# Substitutions in a nanobody modelled against a bacterial host attachment protein

The target is a bacterial host attachment protein.

Target sequence: MSRNVGLWIDHKKANIVFVMDKKVEQKLIKSNVEKQLGRFDGIRSTSPYESHLVPADDRQERDFQGHLDIYYDEVISCIHDAESILIFGPGEAKDQLRKRLEKDKLGGLVVNIETVDKMTDRQIAAKVQQYFKKI

Starting nanobody, numbered sequentially along the chain: EVKLVESGGGLVQPGGSLRLSCAASGSISRLLLMGWYRQTPGKQRDLVADILPDGDTDYGDSVKGRFTISRDNTKNTVYLQMNSLKPEDTAVYYCYGTTFTGKSYWGQGTQVTVSS

All structures and binding effects are computed predictions, not experimental measurements.

## T101A/G102R

In the binder's CDR3, Thr101 rests against target Val116 and shares a backbone hydrogen bond with Asp117, while Gly102 grazes target Asp117, Lys118 and Met119. With T101A/G102R in place, predicted binding is far weaker than for the parent sequence (the best design so far). The mutant has no reliable bound position. Alanine may sacrifice packing, or arginine may crowd the loop, but the effects cannot be separated.

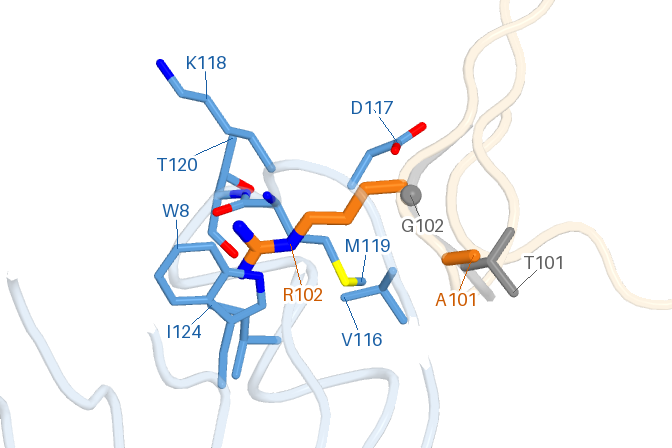
T101A/G102R overlaid on the parent pose, with old side chains gray, new ones orange and target residues, including Val116, Asp117, Lys118 and Met119, blue. Only one of the repeated predictions is pictured each time, with dashes for its possible hydrogen bonds; a bond that most other predictions lack is treated as absent in the text.

## S29L/D56S

Binder Ser29, in CDR1, makes no consistent contact, and Asp56, in CDR2, lightly touches target Arg122. When modelled, S29L/D56S appears to impair binding and is dropped. Its pose is uncertain. Removing a negative charge near Arg122 is a plausible cause, although neither substitution is tested alone.

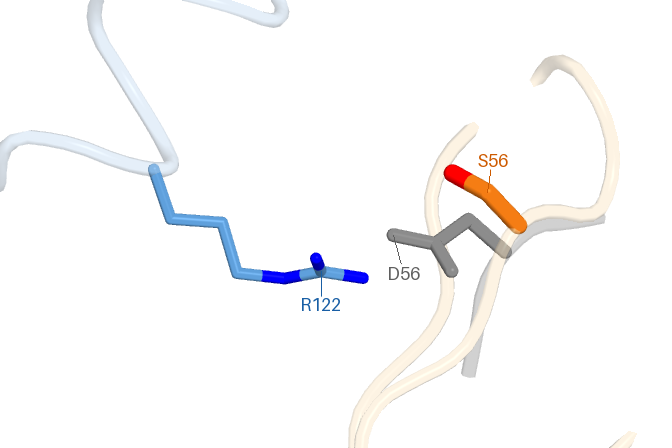
D56S beside target Arg122.

## D54L

Binder Asp54, in CDR2, just reaches target Gln129 and Gln130. The D54L mutant is predicted to lose affinity, so the parent sequence stands. The complex cannot be modelled with confidence, leaving no contacts to explain the loss.

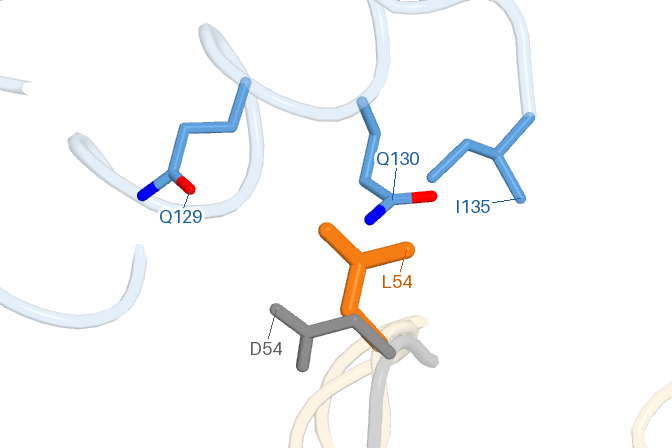
D54L overlaid on the parent pose, near target Gln129, Gln130 and Ile135.

## K103H

Binder Lys103, in CDR3, makes marginal contact with target Asp117. K103H is evaluated for its effect on binding, and the prediction is unfavorable. No dependable pose emerges. Histidine is mostly uncharged and may, in this background, give up a useful attraction to the aspartate.

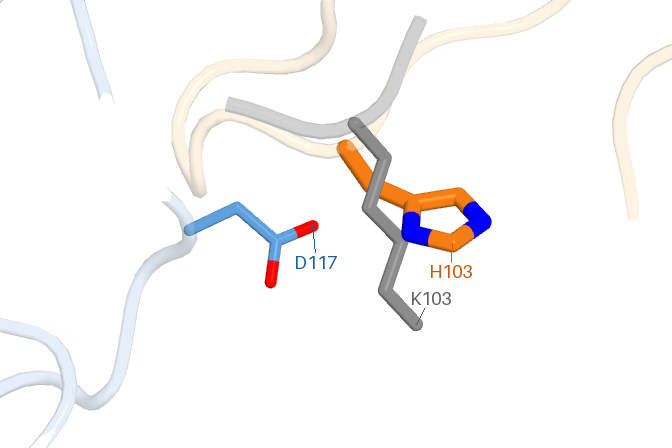
K103H beside target Asp117.

## K103N

The same binder lysine, at the edge of target Asp117, now becomes asparagine. Applied to this binder, K103N is predicted to be strongly detrimental, and the starting design remains the parent sequence. The bound geometry is unresolved, but a short, neutral amide plausibly lacks both the reach and the charge to engage Asp117.

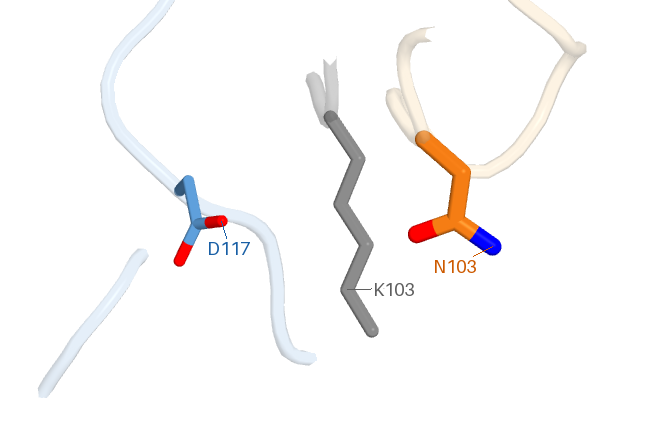
K103N beside target Asp117.

## T98V/K103H

In the binder's CDR3, Thr98 lies against target Gln123, and Lys103 skims target Asp117. With T98V/K103H in place, predicted binding is stronger, and this mutant becomes the parent sequence. Val98 only brushes Gln123, while His103 forms a hydrogen bond to Asp117. Since K103H alone is unfavorable, the valine makes the difference here, perhaps by letting the loop settle differently. Whether it would help without the histidine is untested.

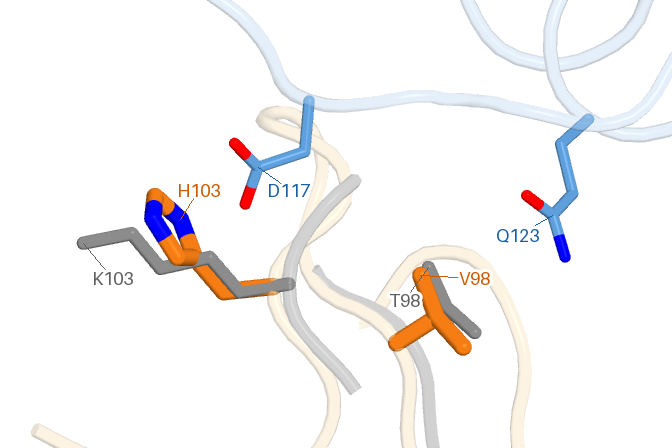
T98V/K103H with target Asp117 and Gln123.

## G102N

Binder Gly102 sits just within reach of target Asp117, Lys118 and Met119. The model of G102N indicates severely impaired binding, and the substitution is discarded. No convincing pose is found. Both mutants that replace this glycine fare badly, suggesting that the loop needs its small size or backbone freedom.

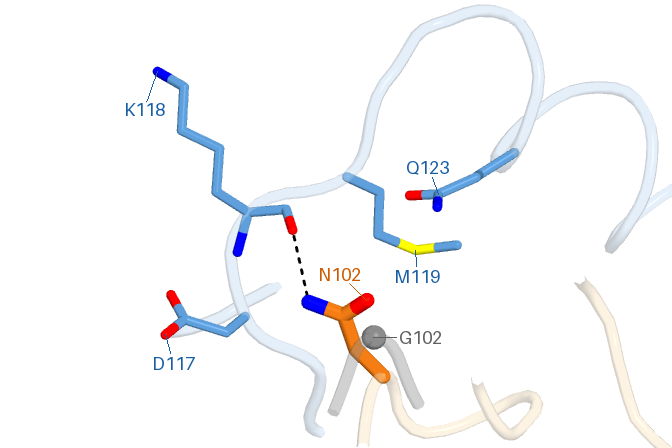
G102N among target Asp117, Lys118, Met119 and Gln123.

## D54L in the T98V/K103H background

In the current parent sequence, binder Asp54 has only glancing contact with target Gln129. The D54L mutant gains predicted affinity and is carried forward. Leu54 packs against Gln129, probably using the nonpolar part of the glutamine side chain. The same substitution is unfavorable in the starting design, so its value depends on the CDR3 substitutions, which may position the binder so that leucine can engage.

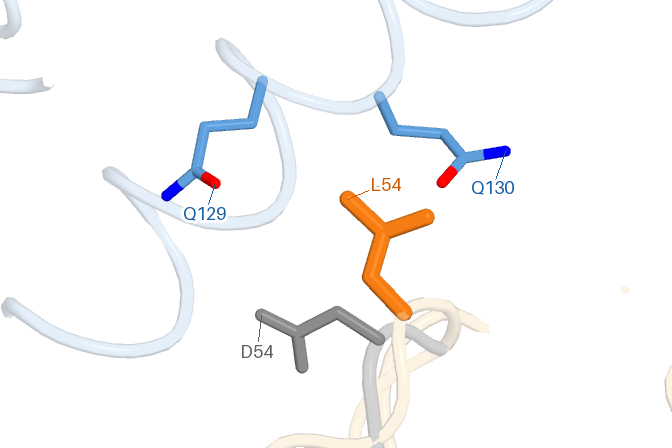
D54L beside target Gln129 and Gln130.

## P53I

Binder Pro53, in CDR2, rests on target Gln130. The computed verdict on P53I is favorable, and it joins the parent sequence. Ile53 keeps the Gln130 contact while its neighbors gain others: Leu52 with target Gln123, and Leu54 with target Gln130 and Lys133. Releasing the proline's backbone constraint may let CDR2 lie more closely along the target helix.

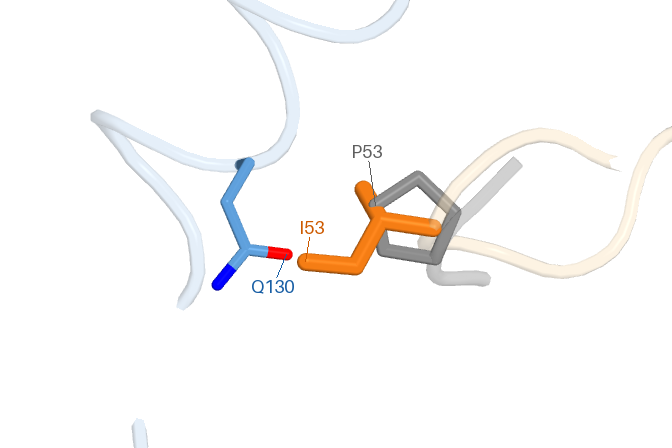
P53I beside target Gln130.

## I53R

Binder Ile53, packed against target Gln130, is next exchanged for arginine. I53R is predicted to be highly detrimental to binding and is not kept. Arg53 scarcely meets Gln130, and binder Leu52 and Leu54 lose their packing on target Gln123 and Lys133, respectively. A long, charged side chain seems to unsettle the fit of the surrounding loop.

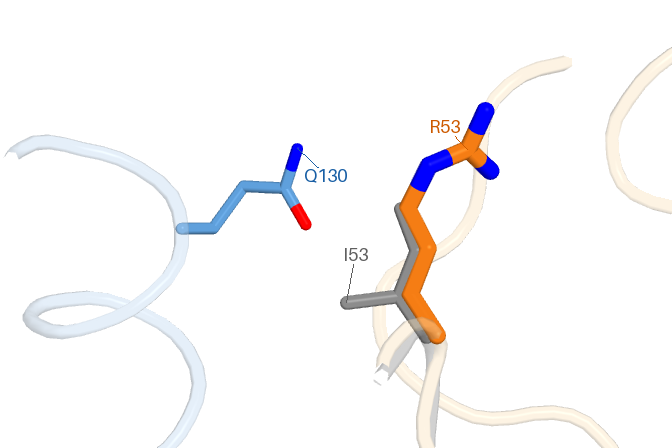
I53R beside target Gln130.

## L32D/H103N

Binder Leu32, in CDR1, nestles against target Gln123, Ala126 and Lys127, while His103 now only grazes target Asp117. With L32D/H103N in place, binding is expected to be far weaker than for the parent sequence. The mutant cannot be placed reliably. Burying a carboxylate where leucine packs is probably costly, but asparagine at position 103 is also harmful in the starting design, so either substitution could be responsible.

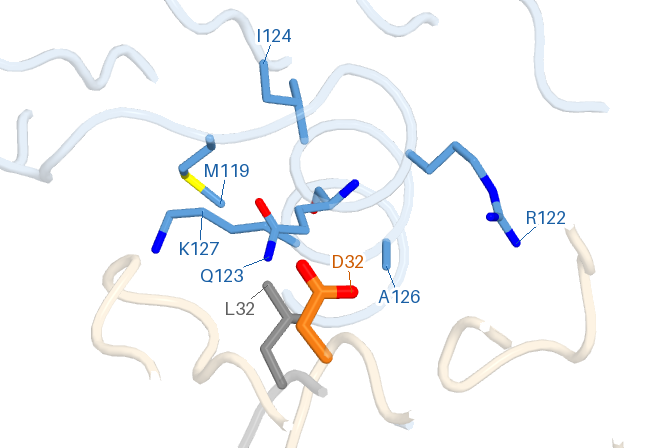
L32D among target residues including Gln123, Ala126 and Lys127.

## L33P

Binder Leu33, in CDR1, has only slight contact with target Gln123. What is modelled here is L33P, and it appears to impair binding greatly. No clear pose results. Because little direct contact is at stake, the likelier cause is structural: proline restricts the backbone and removes an amide hydrogen next to binder Leu32.

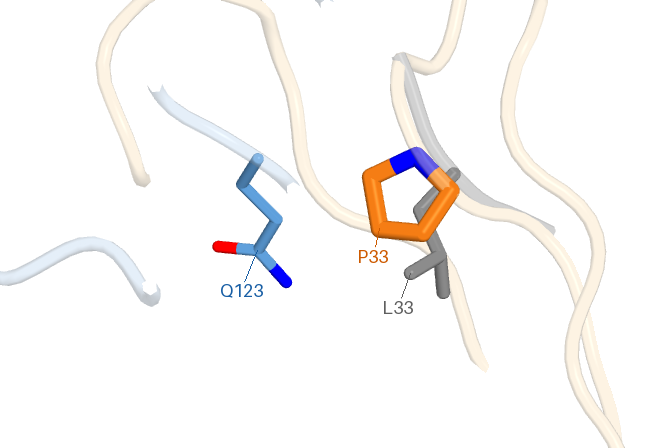
L33P near target Gln123.

## L52Y

Binder Leu52, in CDR2, packs against target Arg122, Gln123 and Ala126. The L52Y mutant suffers a large predicted loss of affinity, so leucine stays. Tyr52 touches the same residues, and binder His103 even regains its hydrogen bond to target Asp117. The contacts do not explain the loss, though the larger ring may fit poorly against the helix.

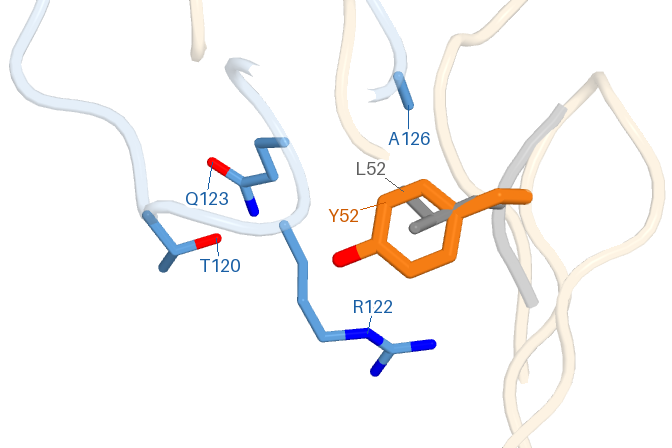
L52Y with target Thr120, Arg122, Gln123 and Ala126.

## R30L

Binder Arg30, in CDR1, brushes target Gln130. R30L is evaluated for its effect on binding, and the prediction is roughly neutral, leaving the parent sequence unchanged. Leu30 makes no lasting contact, which suggests that this peripheral position contributes little.

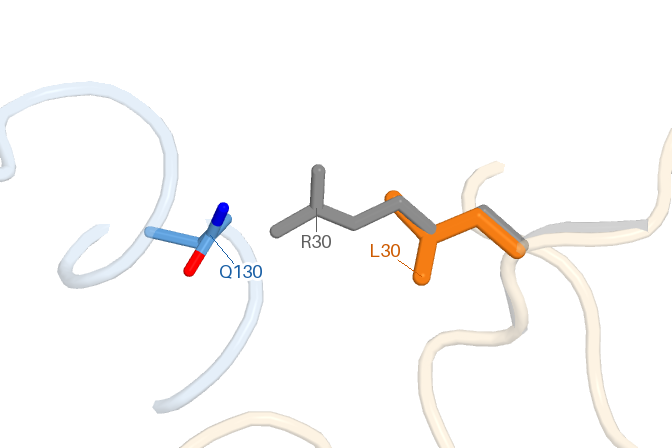
R30L near target Gln130.

## L54F/T57Q

In the binder's CDR2, Leu54 lies against target Gln129, Gln130 and Lys133, and Thr57 just reaches target Arg122. Applied together, L54F/T57Q is predicted to be strongly detrimental. Both new residues keep their predecessors' contacts, and binder His103 forms a hydrogen bond to target Asp117. However, binder Leu52 and Thr101 lose their packing on target Gln123 and Val116, respectively. Added bulk may shift the binder, although neither substitution can be singled out.

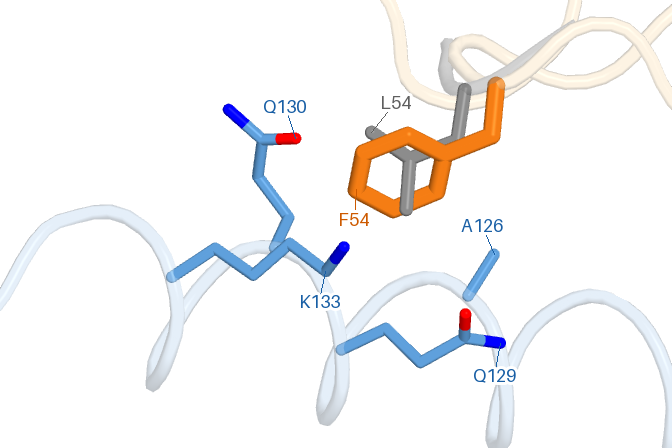
L54F with target Ala126, Gln129, Gln130 and Lys133.

## P53I/D54L/T98V/K103H and the target's preferences

The best design carries P53I/D54L/T98V/K103H. It has a confidently modelled interface and is predicted to bind far better than the starting nanobody.

Final sequence: EVKLVESGGGLVQPGGSLRLSCAASGSISRLLLMGWYRQTPGKQRDLVADILILGDTDYGDSVKGRFTISRDNTKNTVYLQMNSLKPEDTAVYYCYGVTFTGHSYWGQGTQVTVSS

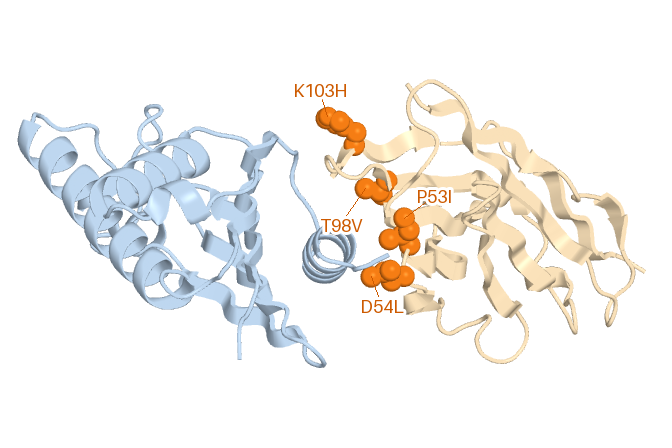
The final complex, with the target pale blue, the binder pale orange and the side chains of P53I/D54L/T98V/K103H as orange spheres.

The predictions favor a binder that lays medium-sized aliphatic side chains along the target's helical surface from Arg122 to Gln130. Binder Leu32 covers target Gln123, Ala126 and Lys127, and Leu52 covers target Arg122, Gln123 and Ala126. Ile53 meets target Gln130, while Leu54 extends across target Gln129, Gln130 and Lys133. Acidic residues suit binder positions 50 and 56, where both aspartates form salt bridges with target Arg122.

The binder's CDR3 contributes through its backbone as well as its side chains. Phe100 makes a backbone hydrogen bond to target Lys127 and packs against Gln130, while Thr101 pairs with the backbone of target Asp117 and rests on Val116. The models favor keeping binder Gly102 and combining Val98 with His103, the background in which Leu54 becomes useful. The histidine's hydrogen bond comes and goes, and is no guide to the outcome by itself.

The predictions argue against proline at binder position 33, tyrosine at 52, arginine at 53 and asparagine at 102 or 103. Aspartate at 32, alanine at 101 and phenylalanine at 54 are also suspect, although each is seen only alongside another substitution.